Single-residue changes in a minibinder against Hcp, the type VI secretion system needle protein

The target is Hcp, the needle protein of the type VI secretion system; the sequence used may be one domain of it.

Target sequence: MAFKALLEIEGNEYQVLFSKVDMTRHVDGKGAVSSEVKGGRVNVKVKSTDNTTIIEQAVNSQHKPVSGKIKYFKADSEQVMKELAFENAFIVFFSEVLDALAETPMTTEITFSAEKITLGNATLDNNWAKV

Starting binder: GELREVDMTLEELDDAFLAGVLSFEVPLNSKDKDGNEYGIMKYIVYDEETDKIYTYYYVEPANTDEEYVFVREN

Modelled complex:
Amino acid sequence: MAFKALLEIEGNEYQVLFSKVDMTRHVDGKGAVSSEVKGGRVNVKVKSTDNTTIIEQAVNSQHKPVSGKIKYFKADSEQVMKELAFENAFIVFFSEVLDALAETPMTTEITFSAEKITLGNATLDNNWAKV
Amino acid sequence: GELREVDMTLEELDDAFLAGVLSFEVPLNSKDKDGNEYGIMKYIVYDEETDKIYTYYYVEPANTDEEYVFVREN
Repeated sequence: MAFKALLEIEGNEYQVLFSKVDMTRHVDGKGAVSSEVKGGRVNVKVKSTDNTTIIEQAVNSQHKPVSGKIKYFKADSEQVMKELAFENAFIVFFSEVLDALAETPMTTEITFSAEKITLGNATLDNNWAKV
Repeated sequence: GELREVDMTLEELDDAFLAGVLSFEVPLNSKDKDGNEYGIMKYIVYDEETDKIYTYYYVEPANTDEEYVFVREN
């Protein structure tokens, strides 16, 4: 088995099939650190369960930020190799797909736009105070 | 750029990622032509010293204690 991952959000756990974190930084020709950070996005695809209600409620709340984490496990292990935490995130995309012929017939893709992302020991803070 | 192996730990790779972060991706299902499974993490990292973007792959073959890091320039 490849690396396992679990999404923990709103008191529930979901099996992660794919995750991607994108951060866009503006870098001028001097490498100035004052460049605005854009993009703190977490895209995750999970195996749909009958407990998708929490994710659906978060989407239906549309202006209520959520926080969560993704735990990544070493291959063939219950040992957590790293955690990605996201704080004060809005769900900006949600899609649930049924493909009866696929190995995993029902999946849910979610995109979070997060104010703060922490990976391992580091933290990126986008300062979403005016959004 | 050509893919080359480097002698890095996961911790060193995470430190490099945090210094120049652009993207972090975990594909969950990677197999070779013989059906062997691999754990793969993909990091896209901006390096200020070279003003270049590098792609790193951290790889663990399933059912082994082995780990590898590969890098290419974008």

Both the structures and the binding outcomes below are computed estimates from predicted complexes; nothing here has been measured.

1. Trial 1 is L to V at position 28 of the binder. Introduced into this binder, it is predicted to be a neutral change for binding, so the reference stays as it was. Position 28 is in a loop just after the binder's first strand, where L28 rests against the target's L17. V28 keeps that contact and also reaches the target's F18. Both side chains are greasy, so the swap probably preserves the character of the contact, with the shorter side chain neither gaining nor costing much.

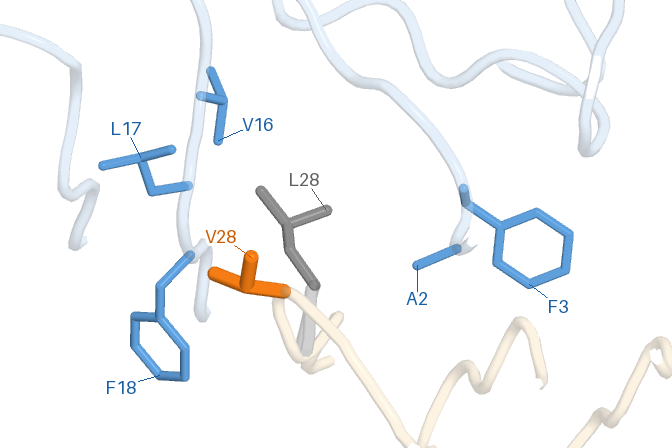
L to V at position 28, with the old side chain in gray, the new one in orange and target residues including L17 and F18 in blue. Dashes in these pictures mark polar contacts in a single prediction; only those that persist from model to model count as bonds in the text.

2. Trial 2 is V to Q at position 26. Predicted binding strength for this variant seems level with the reference, which again stays put. V26 is on the binder's first strand, pairing backbone to backbone with the target's S19 and resting its side chain on the target's Y72. For Q26 the model doesn't settle on a position it can be sure of, so the new contacts can't be read, and they can't explain why the result holds level.

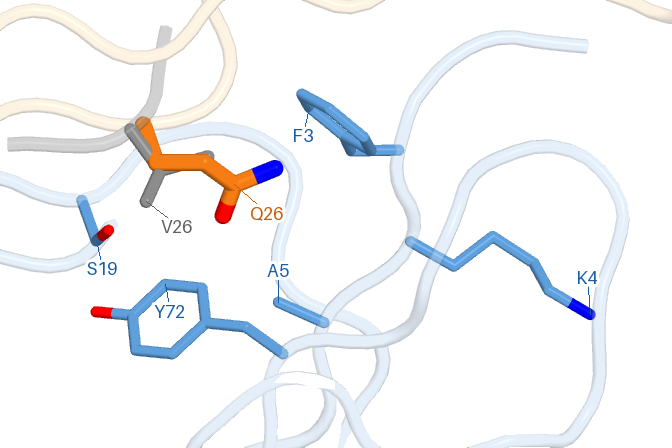
V to Q at position 26, shown with target residues including S19 and Y72.

3. Trial 3 is F to L at position 24. Relative to the reference, predicted binding improves by a large margin, so L24 is carried forward. This residue is also on the first strand. F24 lies against V21, Y72 and K82 of the target; L24 gives those up for L119, while the backbone pairing with the target's V21 survives. Nearby, the binder's L18 now touches L119 and G120, and the backbone of A19 hydrogen-bonds to K38. The binder's F17 lets go of L119. A plausible reading is that the smaller leucine leaves room for this rearrangement.

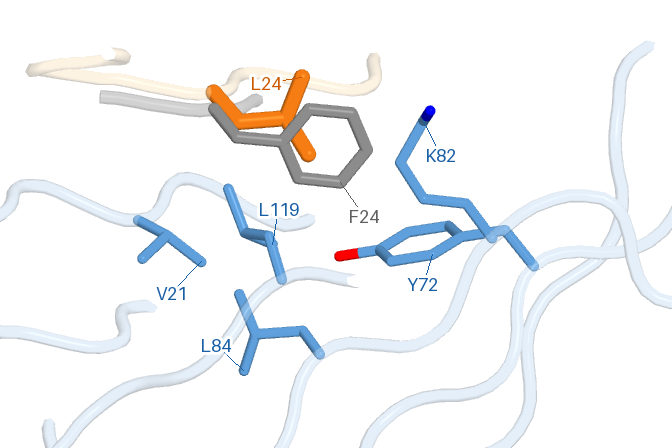
F to L at position 24, shown with V21, Y72, K82, L84 and L119 of the target.

4. Trial 4 is V to K at position 26, now alongside L24. Introduced into this binder, it is predicted to be a setback, and V26 stays. K26 keeps the strand pairing with S19 and the contact with Y72, and adds F3. Even so, L24 moves from L119 to Y72, and A19 loses its bond to K38. The likely cost is putting a charged side chain among the target's aromatic residues, where valine needs no water stripped from a charge.

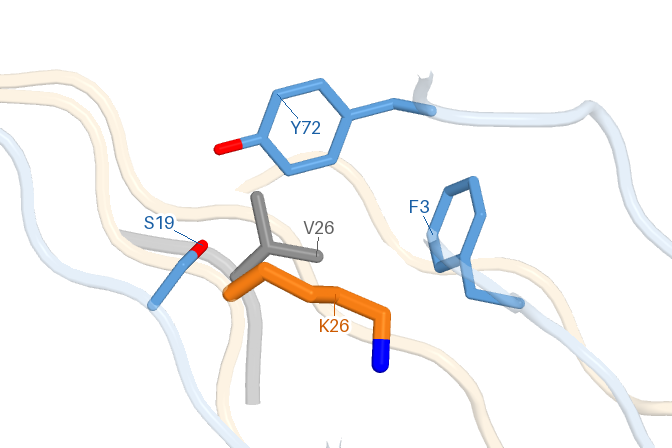
V to K at position 26, shown with F3, S19 and Y72 of the target.

5. Trial 5 is E to F at position 60. Predicted binding strength for this variant seems lower than for the reference, so E60 stays for now. Position 60 is on the binder's third strand, where E60 touches the target's F3 and forms a salt bridge with K74. F60 covers F3, K74 and M81, but the salt bridge is gone, the binder's Y58 loses F3, and L18 and A19 drop their contacts with G120 and K38. The bulk of the phenyl ring may be what disturbs its neighbors.

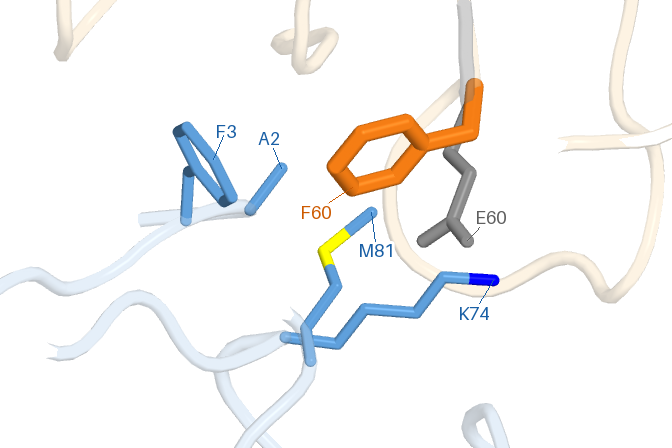
E to F at position 60, shown with A2, F3, K74 and M81 of the target.

6. Trial 6 is E to I at position 37. Relative to the reference, predicted binding persists unchanged, and E37 is kept. E37 is in a loop, and its side chain hydrogen-bonds to the backbone of the target's M1. I37 can't make that bond, but it lies against M1 and A2 instead. It looks like an even trade of a polar contact for a greasy one.

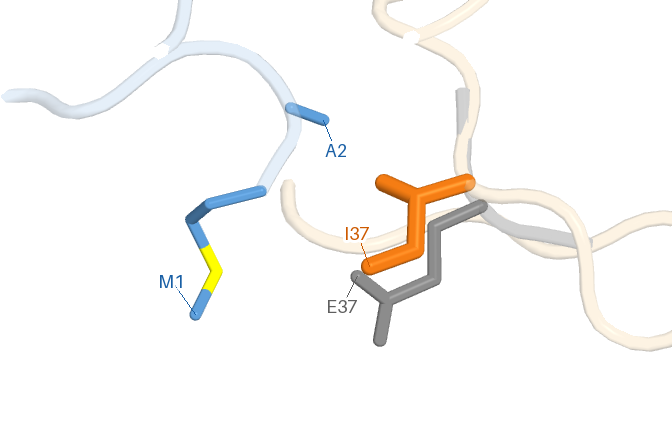
E to I at position 37, shown with M1 and A2 of the target.

7. Trial 7 is S to D at position 23. Introduced into this binder, it is predicted to be a setback, so S23 stays. On the first strand, the side chain of S23 hydrogen-bonds to the target's D22 and to the backbone of its V21. D23 loses both and gains a salt bridge with K20, but its negative charge now sits close to D22, also negative. That repulsion probably offsets the new salt bridge. L18 and A19 also lose their contacts with L119, G120 and K38.

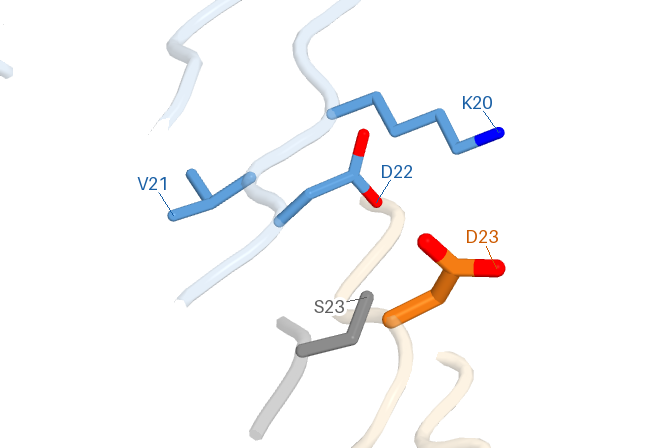
S to D at position 23, shown with K20, V21 and D22 of the target.

8. Trial 8 is E to V at position 60, the site tried earlier with F. Predicted binding strength for this variant seems higher than for the reference, and V60 is carried forward. The side chain still touches the target's F3, but the salt bridge with K74 is gone. Valine is greasy like the phenylalanine tried before, but much smaller, so it may suit F3 without crowding the residues around it.

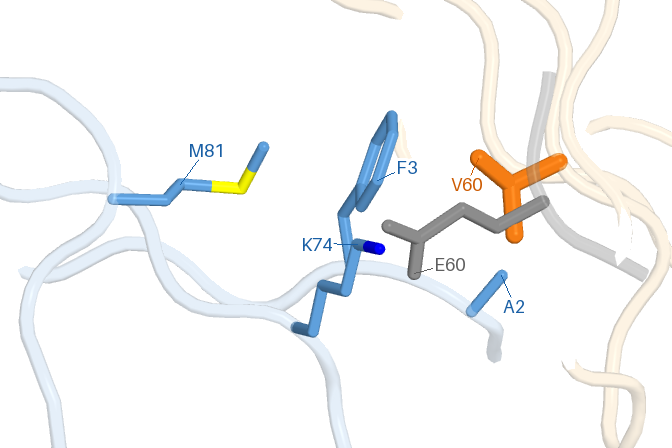
E to V at position 60, shown with A2, F3, K74 and M81 of the target.

9. Trial 9 is L to M at position 28, the loop site from the first trial. Relative to the reference, predicted binding improves, again by a large margin, and M28 is carried forward. In the current reference L28 touches F3, V16 and L17 of the target. M28 keeps F3 and L17, gives up V16, and adds K4, A5 and Y72, along with a backbone-to-backbone hydrogen bond to L17. Methionine is long, flexible and greasy, which probably helps it cover more of this mostly nonpolar patch.

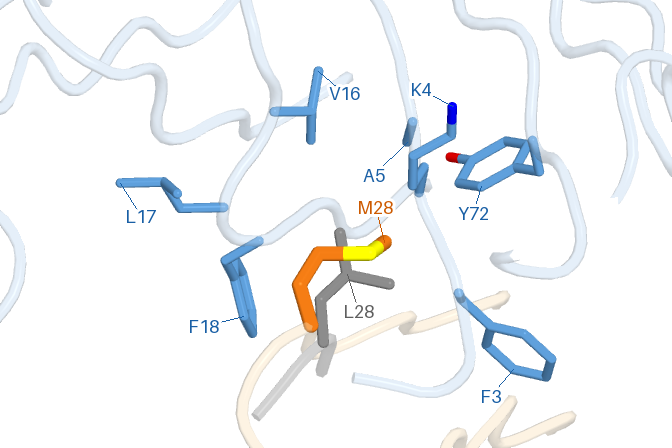
L to M at position 28, shown with target residues including F3, K4, A5, L17 and Y72.

10. Trial 10 is S to T at position 23. Introduced into this binder, it is predicted to be a severe setback, so S23 stays. T23 keeps the hydrogen bond to the target's D22 and touches K20, but loses the one to the backbone of V21. A19 gains a backbone hydrogen bond to the target's R25. Threonine carries the same hydroxyl as serine, so the extra methyl group is the likely problem; the D tried here earlier lost the V21 bond too.

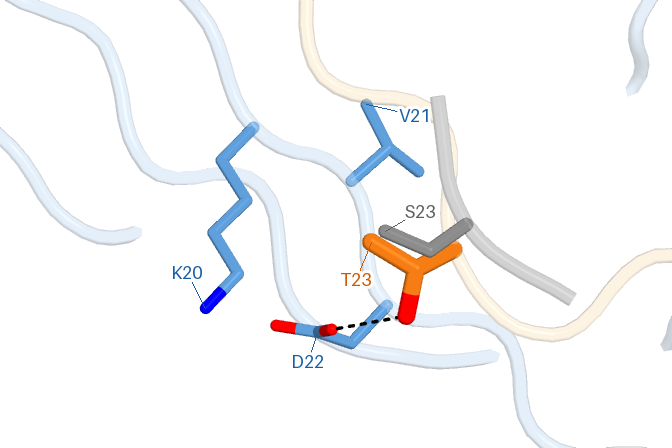
S to T at position 23, shown with K20, V21 and D22 of the target.

11. Trial 11 is V to N at position 21. Predicted binding strength for this variant seems far lower than for the reference, and V21 stays. The binder's V21 is in the loop leading into the first strand and only grazes the target's M23 and L119. N21 makes similarly thin contact with M23 and R25. Around it, S23 loses its bond to the target's V21 backbone, L18 loses G120 and A19 loses K38, although F17 picks up M23 and L119. A polar side chain is probably a poor partner for M23 and L119.

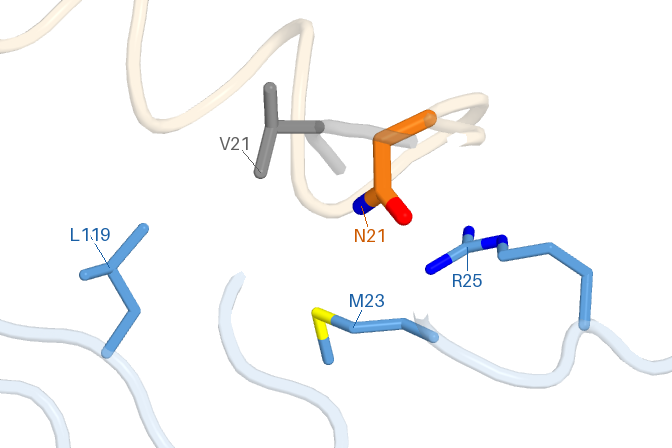
V to N at position 21, shown with M23, R25 and L119 of the target.

12. Trial 12 is L to W at position 24. Relative to the reference, predicted binding deteriorates, so L24 stays. W24 keeps the backbone pairing and touches V21, Y72, K82, L84 and L119, far more of the target than leucine does. Meanwhile the binder's M41 loses Y72. More contact doesn't mean a better prediction here; the large indole may simply be too bulky for the site.

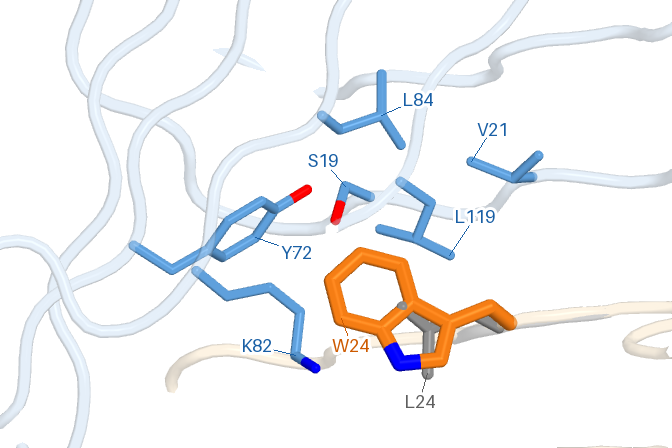
L to W at position 24, shown with target residues including V21, Y72, K82, L84 and L119.

13. Trial 13 is L to M at position 18. Introduced into this binder, it is predicted to be a setback, and L18 stays. L18 is in the loop after the first helix, against L119 and G120 of the target. M18 keeps L119 but loses G120. The longer, more flexible side chain that did well at position 28 seems to fit less well here.

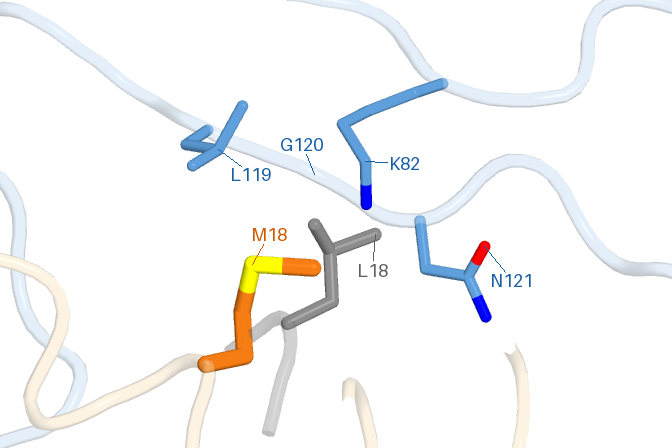
L to M at position 18, shown with K82, L119, G120 and N121 of the target.

14. Trial 14 is E to D at position 12. Predicted binding strength for this variant seems far lower than for the reference, so E12 stays. Position 12 is in the first helix and has no steady contact with the target before or after. The charge is the same and the side chain is one carbon shorter. The only contact lost is between L18 and G120, which hardly accounts for so large a drop, so the cause remains open.

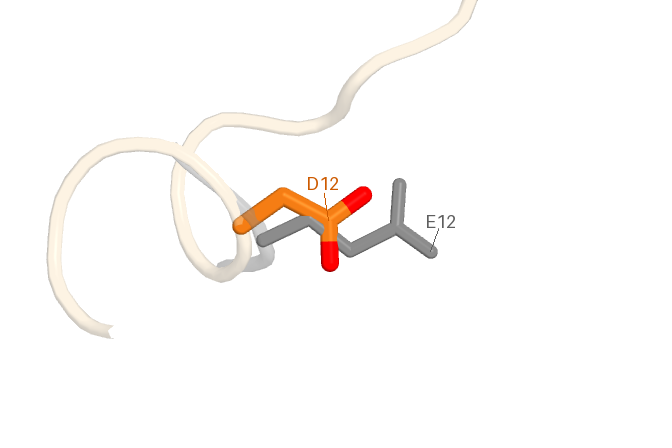
E to D at position 12, with the old binder laid onto the new pose and no target residue close enough to be drawn.

15. Trial 15 is E to L at position 25. Relative to the reference, predicted binding deteriorates sharply, and E25 stays. On the first strand, both E25 and L25 lie against F18 and K20 of the target. What goes is the negative charge beside the positive K20, a likely part of the loss. M28 also gives up its backbone bond to L17, and L18 its contact with G120.

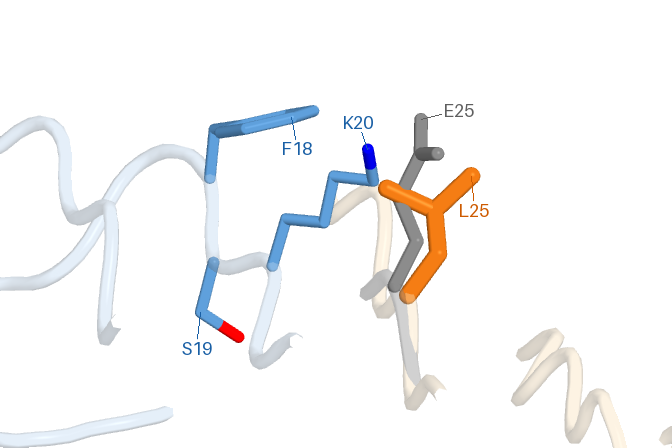
E to L at position 25, shown with F18, S19 and K20 of the target.

16. Trial 16 is L to I at position 24. Introduced into this binder, it is predicted to be a severe setback, so L24 stays. I24 keeps the backbone pairing with the target's V21 but no longer touches L119. S23, L18 and A19 lose their bonds or contacts with V21, G120 and K38, while L10, D14 and F17 pick up K82, L119 and M23. Isoleucine is as greasy as leucine and the same size, so the difference probably lies in its shape, branched closer to the backbone.

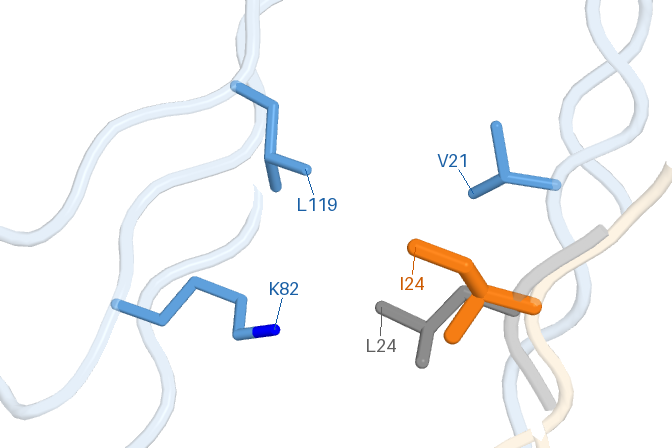
L to I at position 24, shown with V21, K82 and L119 of the target.

The overall best is the starting binder with F24L, E60V and L28M, predicted to bind far better than the start.

Final binder: GELREVDMTLEELDDAFLAGVLSLEVPMNSKDKDGNEYGIMKYIVYDEETDKIYTYYYVVPANTDEEYVFVREN

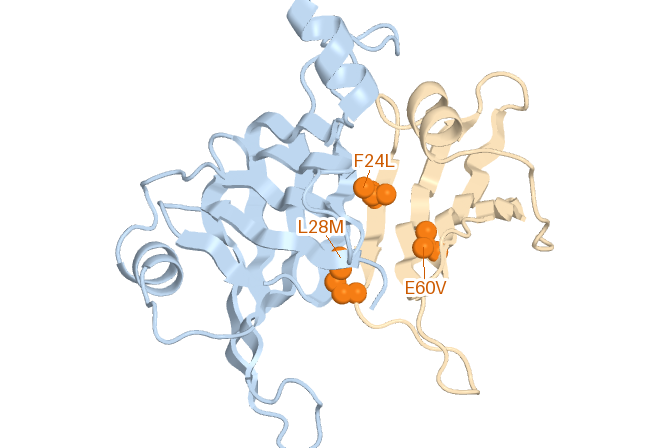
The whole final complex, with the target in pale blue, the binder in pale orange and the side chains that differ from the start as orange spheres.

What this target wants from a binder, as far as the predictions favor anything:

The first strand and the loops on either side of it carry much of the interface. At 24, the predictions favor leucine over phenylalanine, tryptophan and isoleucine, so both size and shape seem to matter, and counting contacts misleads. At 28, they favor a long, flexible methionine against F3, L17 and Y72; valine merely matched leucine in the original binder. At 18, leucine does better than methionine against L119 and G120.

Keep serine at 23, since both replacements lose the bond to the V21 backbone, and keep glutamate at 25, near K20. At 26, avoid lysine beside Y72; glutamine came out level, but only before L24 was in place. At 21, avoid asparagine.

On the third strand, position 60 favors a small greasy side chain against F3, not a large aromatic one. At 37, glutamate and isoleucine look interchangeable. Leave E12 alone too, though the contacts don't say why.